Editing a nanobody against a cyanobacterial hemerythrin-like protein

The nanobody covered a largely helical surface of its target, a hemerythrin-like domain-containing protein from Cyanophyceae. Exposed aromatic and aliphatic side chains lay there among charged ones, with loops at the edges. All structures and binding outcomes below were computational predictions, and none was measured.

Target sequence: MSFDMYSGNLHDAIHPHEEYLLAIAANAPKKYPELTALRDRFYDDPRISVEQCDALLHELIDLLSDHVNKNDIISVNLISRLLSFFSLARRSDRAIVCKSD

Starting nanobody sequence: QVQLQESGGGLVQAGGSLRLSCAASGHALYADSIGWFRQAPGKEREFVGAILLKSGRTSYADSVKDRFTISRDNAKNTVYLEMNNLKPEDTAVYYCAAGFDRRRLSTDEEKYGYWGQGTQVTVSS

Predicted structure:
């Protein structure tokens, strides 16, 4: 069971053991408002607009920097994978469609 | 890496009590809920109960309702399962699991992201 994200044929997922990352971001909602909003909609088959994708990229870069400083390699690898997905998806200039099941 | 650690299992006579602990560390410190599951020999893992860590709201399987109580000590990052009036059919390996849904206490084990290694509870007749 996972949270699936699609941009055309491009696909990534957030698995149950990876969901903690959104919870970490939501502990600082003023710093990570778009990650917090994604978490709030996580079970509602959200769409991620182009503007939201841009914001998520900036927030993920900030989050990556924090976890590099903490030597949390599991989180660094997860954030890096998500950055790759959102960066490639952003190039399509389309909303990302998510399936929460 | 260990994110959840159960303790407190053992052998107890029917009618007795045990208290299990589930200590969180690492990424499990950010869990919204802790669920308890158990697996008896030859059976599938089944839901026992769960707690939302912020509110303290709980939910229980019918088979353990009124006998088991889940509580939390957020300062210690620990959740407890207090088991009273134990029966031989409560014999199982007990697991705690961390969930990241702020609103709902899932009975579906697939919704939980981190799992402890389990602690054996044996109830003698």
């Amino acid at each position: 069971m996972s949270f699936d994200m699609y941009s055309g044929n491009l696909h990534d997922a957030i698995h149950p053991h990876e969901e903690y990352l959104l919870a970490i971001a939501a502990n600082a909602p003023k710093k990570y408002p778009e990650l917090t909003a994604l978490r709030d909609r996580f079970y509602d088959d959200p769409r991620i607009s182009v503007e939201q994708c841009d914001a998520l990229l900036h927030e993920l870069i900030d989050l990556l920097s924090d976890h590099v400083n903490k030597n949390d390699i599991i989180s660094v690898n997860l954030i890096s994978r998500l950055l790759s997905f959102f960066s490639l998806a952003r190039r399509s200039d389309r909303a990302i469609v998510c399936k929460s099941d | 890496q260990v994110q959840l650690q159960e303790s407190g299992g053992g052998l107890v006579q029917a009618g007795g009590s045990l208290r299990l602990s589930c200590a969180a560390s690492g990424h499990a410190l950010y869990a919204d809920s802790i669920g308890w599951f158990r697996q008896a020999p030859g059976k599938e893992r089944e839901f026992v109960g769960a707690i939302l860590l912020k509110s303290g709201r709980t939910s229980y399987a019918d088979s353990v309702k009124d006998r088991f109580t889940i509580s939390r000590d957020n300062a210690k990052n620990t959740v407890y399962l207090e088991m009273n009036n134990l029966k031989p059919e409560d014999t199982a390996v007990y697991y705690c699991a961390a969930g990241f849904d702020r609103r709902r206490l899932s009975t579906d084990e697939e919704k939980y992201g981190y799992w402890g290694q389990g602690t054996q509870v044996t109830v003698s007749s």

Numbering runs sequentially along each chain and follows no antibody scheme. At the start, the binder's CDR1 loop placed H27 against target Y20 and I74, with hydrogen bonds to D72 and S75. Binder Y30 covered target A23, I24 and N27, and binder D32 formed a salt bridge with target R39.

In CDR3, binder F100 lay over target E19 and Y20, while binder Y114 met target H17 and Y20. Binder D101 leaned on target Y43, and binder K111 on target M1. Binder R102 paired with target D40 but also sat near the like-charged R39. Every edit was made to the binder, and each design was compared with the parent sequence, the best one up to that point.

The first design changed R to S at position 57 and D to N at position 101, and predicted binding was essentially unchanged. Position 57, in CDR2, had no lasting contact with the target in either form. At 101, the neutral amide rested against target Y43 as the acid had. The starting sequence remained the parent.

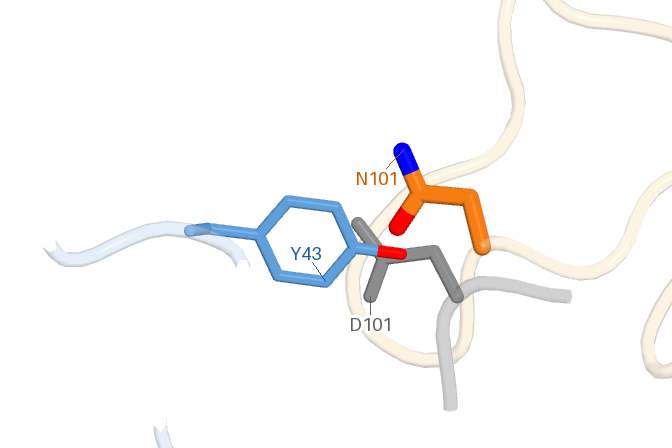
D to N at position 101 beside target Y43, with the old side chain gray, the new one orange and target residues blue. Each close-up shows one of several predicted models, with close polar atoms joined by dashes; the discussion ignores those that don't recur across predictions.

The second design combined S to T at position 33, D to N at position 101 and L to R at position 105. The modelled interaction got stronger. Positions 33 and 105 stayed off the target, but N101 now added a hydrogen bond to target E19, an acid that an aspartate would tend to repel. Binder R102 gained hydrogen bonds to target R39 and Y43, while the salt bridges to R39 and D40 disappeared. N101 had brought no gain in the first design, so it could not take sole credit. All three edits entered the parent sequence.

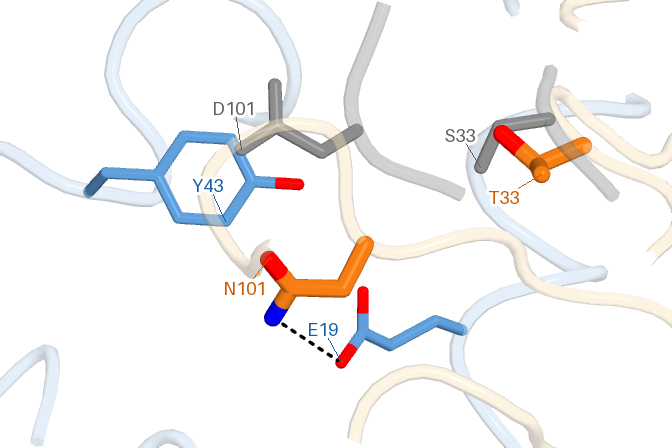
D to N at position 101 and S to T at position 33, with target E19 and Y43.

Next came F to I at position 100 and R to G at position 104, which were predicted to impair binding severely. The complex could no longer be modelled reliably, leaving no new contacts to interpret. F100 had covered target E19 and Y20, and R104 had reached target M1. Losing the broad ring or loosening CDR3 with glycine could each have contributed. The pair was dropped.

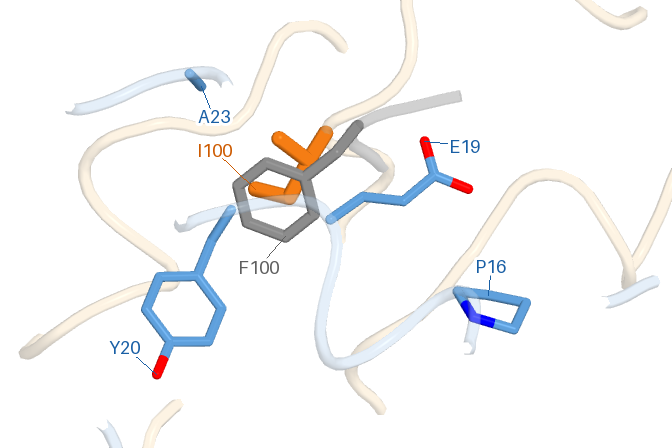
F to I at position 100, with target P16, E19, Y20 and A23.

With H to Q at position 27 and R to W at position 103, the design was far inferior by the score. Glutamine kept the contacts with target Y20 and I74 and the hydrogen bond to D72, but lost the one to S75. The histidine ring may have presented its polar atoms better. Tryptophan met target Y43 as arginine had, though without a positive charge. The cost could not be divided between the edits, and neither was kept.

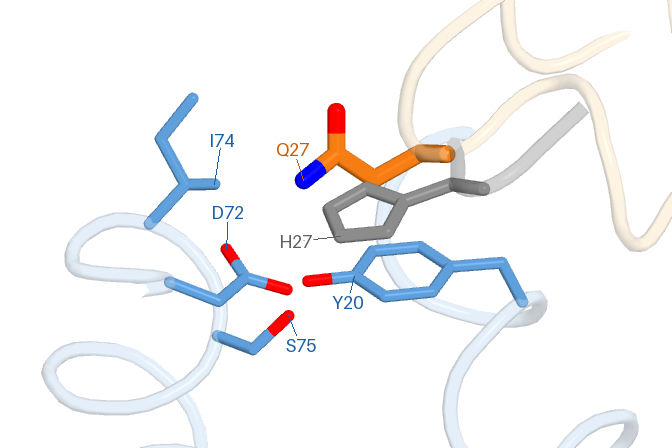
H to Q at position 27, with target Y20, D72, I74 and S75.

A single edit, I to M at position 34, was computed to be unfavorable. Neither side chain engaged the target, yet binder Y30 lost target N27 and binder R102 stopped resting on target Y43. This position usually faces a nanobody's core, so methionine may have altered the support beneath the loops. Isoleucine stayed.

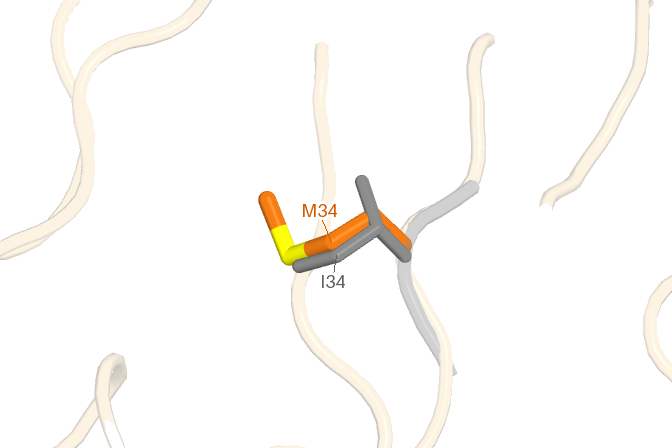
I to M at position 34, with no target residue near enough to draw.

Changing R to F at position 104 was predicted to improve binding. Arginine had touched target M1, whereas phenylalanine settled against target Y43, plausibly gaining from contact between aromatic rings. The surroundings also reorganized. Binder D32 recovered its salt bridge with target R39, and the F100 backbone hydrogen-bonded to the same residue. N101 exchanged its bond to target E19 for one to the R39 backbone, while R102 let go of R39. Because the edit came alone, the gain belonged to it, and F104 joined the parent sequence.

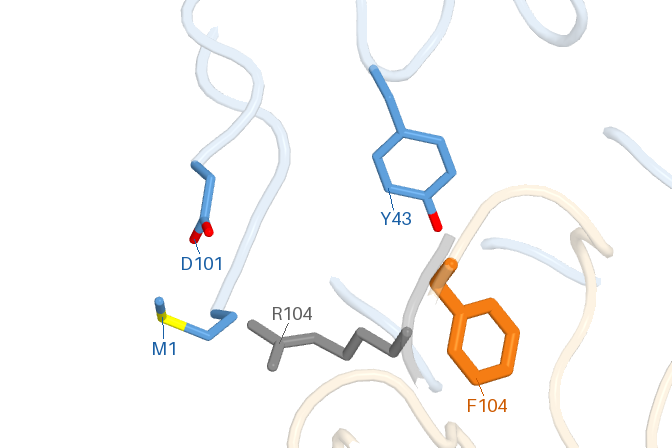
R to F at position 104, with target M1, Y43 and D101.

The seventh design carried N to D at position 101, R to L at position 105 and D to S at position 108. Its modelled interaction was weaker. Aspartate still touched target Y43 but lost the hydrogen bond to the R39 backbone, and the F100 backbone lost its bond to R39 too. Asparagine can donate a hydrogen bond to a backbone carbonyl and aspartate normally cannot, which may explain part of the decline. Positions 105 and 108 made no sustained contact before or after. The parent sequence stood.

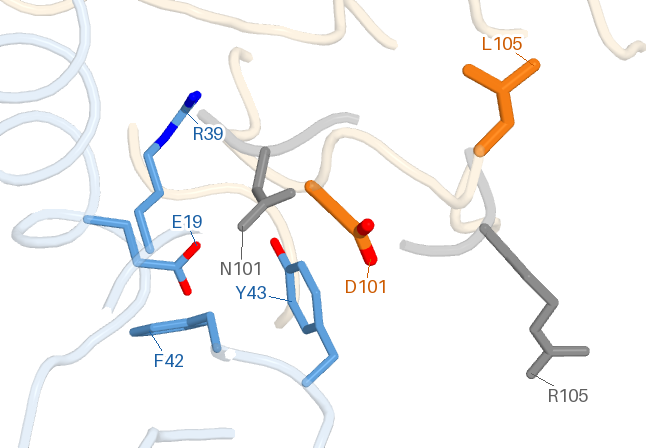
N to D at position 101 and R to L at position 105, with target E19, R39, F42 and Y43.

Pairing K to Q at position 111 with G to A at position 113 was computed to be strongly unfavorable. In the parent sequence, K111 lay against target Y43 and formed a salt bridge with the target's own D101. Neutral glutamine did neither. Alanine pressed on target H17, where glycine had only grazed P16 and H17, and binder N101 and R103 lost their bonds to the target backbone. Lost charge pairing and crowding were both possible causes. Both edits were discarded.

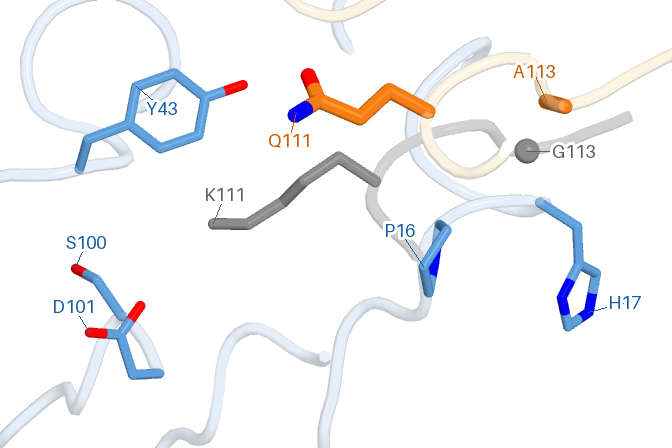
K to Q at position 111 and G to A at position 113, with target P16, H17, Y43 and D101.

The ninth design introduced F to V at position 104, G to M at position 113 and Y to L at position 114, and it was inferior by the score. Valine did not reach target Y43. Leucine gave up the tyrosine's contacts with target H17 and Y20, including its hydrogen bond to the H17 backbone. Methionine gained contact with target P16 and H17, but the binder shifted and D32 lost its salt bridge. The new contact apparently could not offset the loss of the aromatic rings, and nothing was carried forward.

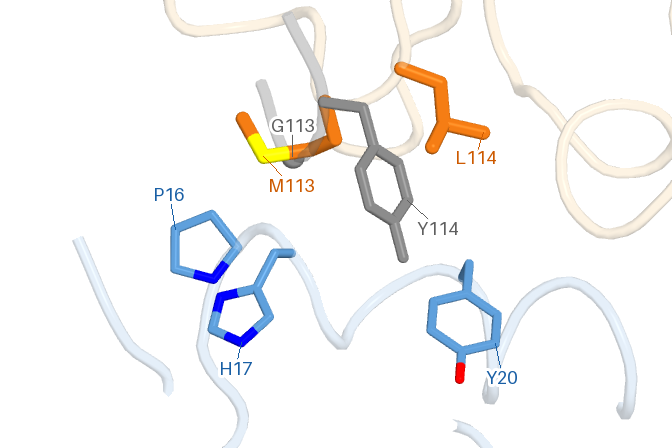
G to M at position 113 and Y to L at position 114, with target P16, H17 and Y20.

The modelled interaction became much weaker with D to R at position 32, N to Y at position 101 and Y to A at position 112. The charge reversal at 32 replaced a salt bridge to target R39 with neighboring positive charges, a likely penalty. Tyrosine at 101 touched target Y43 but lacked the bond to the R39 backbone. Position 112 only skimmed target P16 in either form. This combination was set aside.

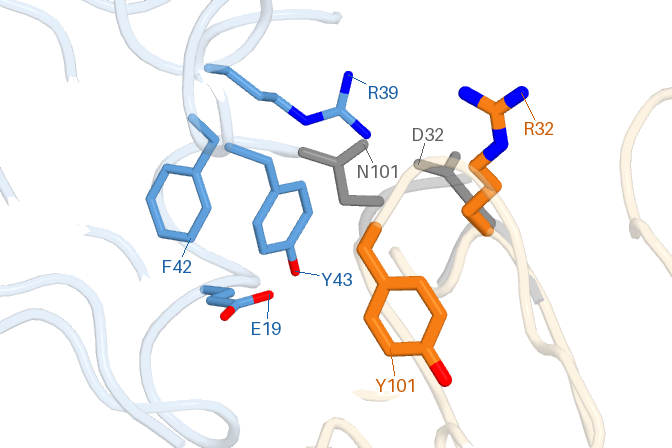
N to Y at position 101 and D to R at position 32, with target E19, R39, F42 and Y43.

Y to F at position 30, together with R to S at position 103, was predicted to impair binding. Phenylalanine preserved the contact with target I24. The larger visible change was at 103, where arginine had lain along target Y43, hydrogen-bonded to the D40 backbone and paired with D44. The short serine merely brushed Y43. That made position 103 the likelier cause, though the edits were not separated. Neither was retained.

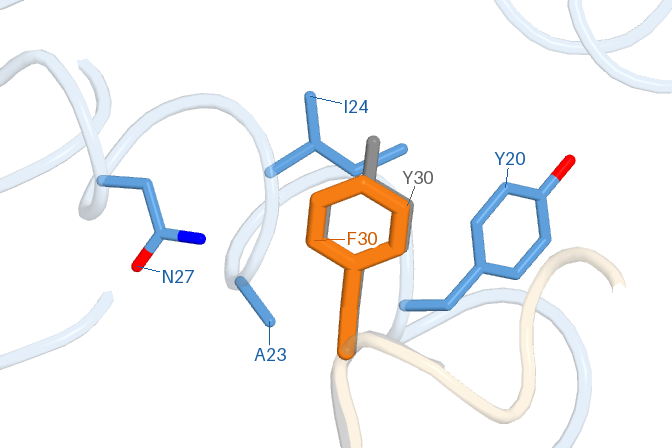
Y to F at position 30, with target Y20, A23, I24 and N27.

The twelfth design changed R to M at position 102 and D to R at position 108, and was superior by the score. Neither old residue had a persistent contact, and the new ones only grazed the target, M102 at Y43 and R108 at D101. Nearby, binder N101 moved against target R39 and made a backbone hydrogen bond to Y43, while binder Y30 regained target A23. Binder R103 lost its salt bridge with target D44. Removing a positive charge near R39 may have helped the loop settle, but the direct contacts explained little. Both edits passed into the parent sequence.

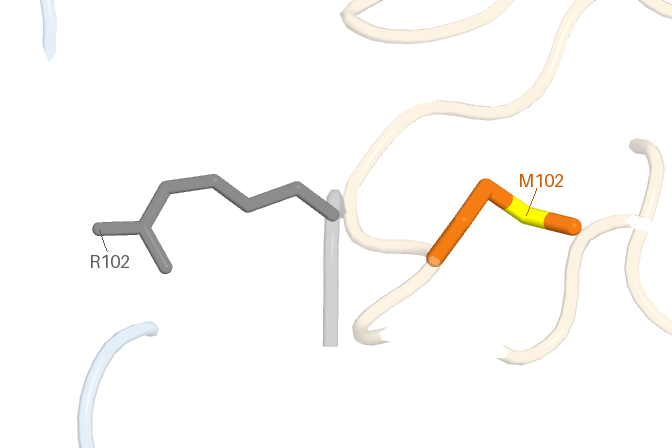
R to M at position 102, with no target residue near enough to draw.

Y to N at position 30 and R to Q at position 103 weakened the modelled interaction. The tyrosine had spanned target A23, I24 and N27, whereas the smaller asparagine reached only I24. Glutamine stayed against target Y43 but lost the hydrogen bond to the D40 backbone. Both positions seemed to benefit from longer reach, and the parent sequence was kept.

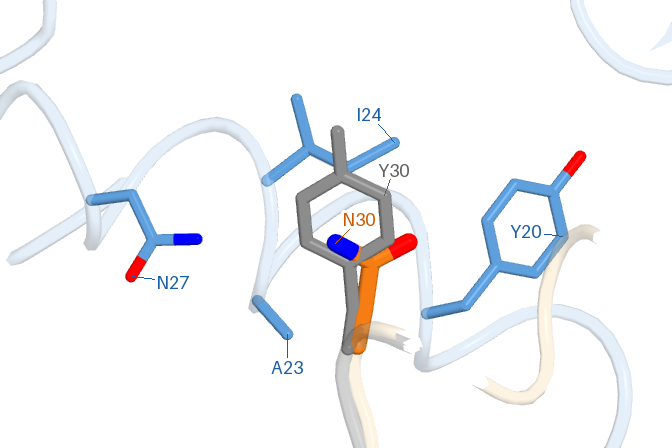
Y to N at position 30, with target Y20, A23, I24 and N27.

The next design restored three starting residues through N to D at position 101, M to R at position 102 and R to L at position 105. It was computed to be very unfavorable. Position 101 lost its hydrogen bonds to target R39 and Y43, and leucine lacked the contact that R105 had by now formed with Y43. R102 recovered its salt bridge with target D40, but again sat close to the positive R39. A salt bridge was thus no guarantee of predicted gain, and the reversions were rejected.

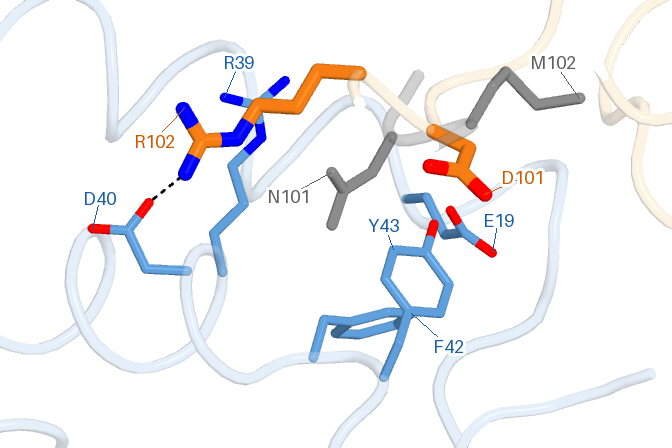
N to D at position 101 and M to R at position 102, with target E19, R39, D40, F42 and Y43.

Combining R to S at position 57, N to D at position 101 and S to N at position 106 made the design far inferior by the score. Positions 57 and 106 remained clear of the target. Aspartate again lacked the hydrogen bonds to target R39 and Y43, while binder R103 lost the D40 backbone and binder R105 lost Y43. Position 101 was the most direct suspect, although indirect effects of the other edits could not be excluded. None was adopted.

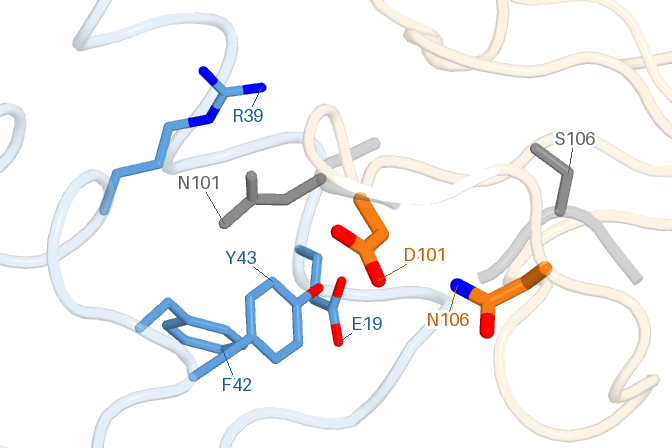
N to D at position 101 and S to N at position 106, with target E19, R39, F42 and Y43.

R to M at position 105, Y to I at position 112 and G to T at position 113 were together predicted to impair binding greatly. Methionine lost target Y43, and isoleucine lost the tyrosine's faint touch on target P16. Threonine gained a hydrogen bond to the P16 backbone and contact with H17, but binder F100 and N101 both lost their bonds to target R39. Filling the space beside H17 may have displaced the rest of CDR3. The parent sequence did not change.

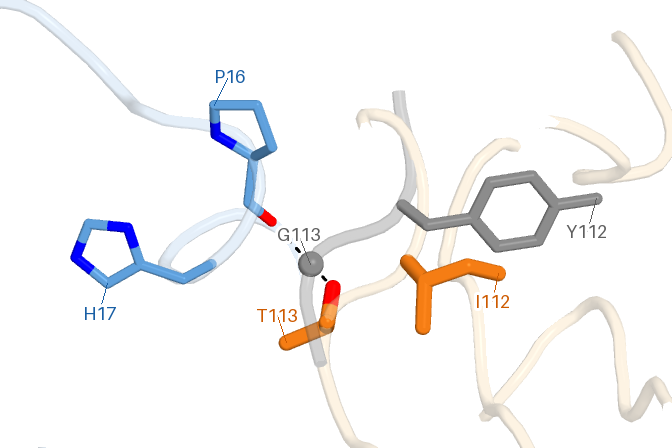
G to T at position 113 and Y to I at position 112, with target P16 and H17.

On its own, N to L at position 101 gave a weaker modelled interaction. Leucine touched target E19, R39, F42 and Y43, and its backbone still bonded to Y43, but its side chain could not hydrogen-bond to the R39 backbone. Broader nonpolar contact appeared to be a poor exchange for that polar bond. Leucine was not kept.

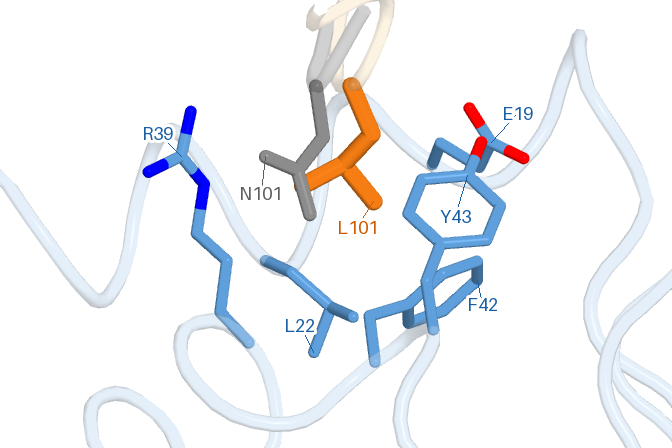
N to L at position 101, with target E19, L22, R39, F42 and Y43.

N to S at position 101, also alone, was computed to be unfavorable. The backbone bond to target Y43 survived, but both the contact with R39 and the bond to its backbone vanished, even as binder R103 regained target D44. Serine can donate a hydrogen bond but was probably too short to make this one. Asparagine stayed.

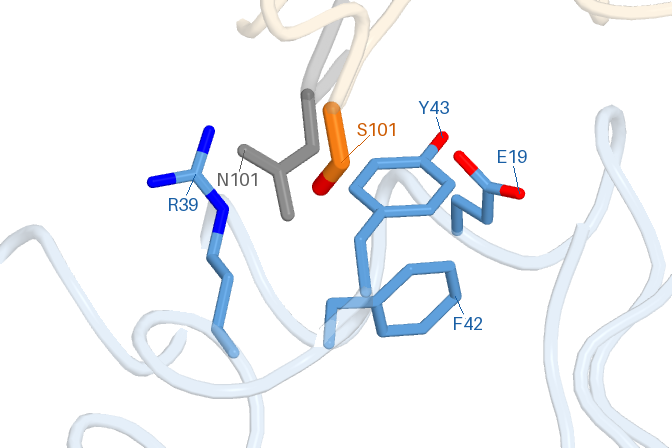
N to S at position 101, with target E19, R39, F42 and Y43.

The twelfth design was therefore the best overall, far superior to the start by the score and with a confidently predicted interface. It carried S to T at position 33, D to N at position 101, R to M at position 102, R to F at position 104, L to R at position 105 and D to R at position 108.

Final nanobody sequence: QVQLQESGGGLVQAGGSLRLSCAASGHALYADTIGWFRQAPGKEREFVGAILLKSGRTSYADSVKDRFTISRDNAKNTVYLEMNNLKPEDTAVYYCAAGFNMRFRSTREEKYGYWGQGTQVTVSS

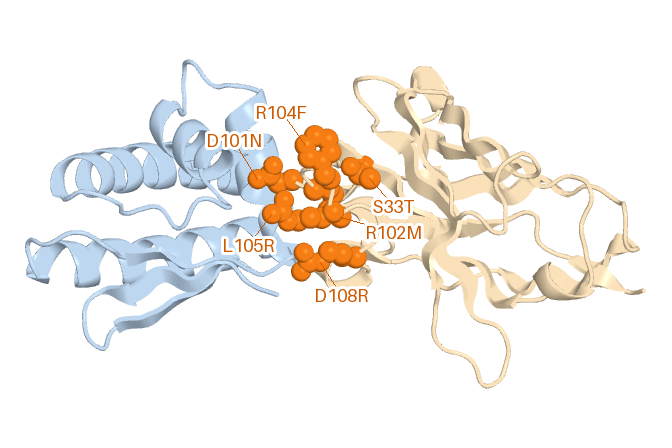
The final complex, with the target pale blue, the binder pale orange and side chains that differ from the start shown as orange spheres.

For this target, the predictions favored rings across the surface around Y20. Binder H27 also supplied hydrogen bonds to target D72 and S75, Y30 spanned target A23 to N27, and F100 and Y114 covered target Y20 and its neighbors. Around target R39, they favored an acid at binder position 32, an amide able to reach the target backbone at 101, and possibly a neutral residue at 102. Near target Y43, they favored arginines at binder positions 103 and 105 and phenylalanine at 104, although that ring was not among the main final contacts.

The predictions argued against positive charge facing target R39, shortening the interface's rings or arginines, and putting methionine at binder position 34. They also leaned toward keeping lysine at 111 and glycine at 113. Only the preferences at positions 34, 101 and 104 were tested by single edits, so the rest remain inferences from combined changes.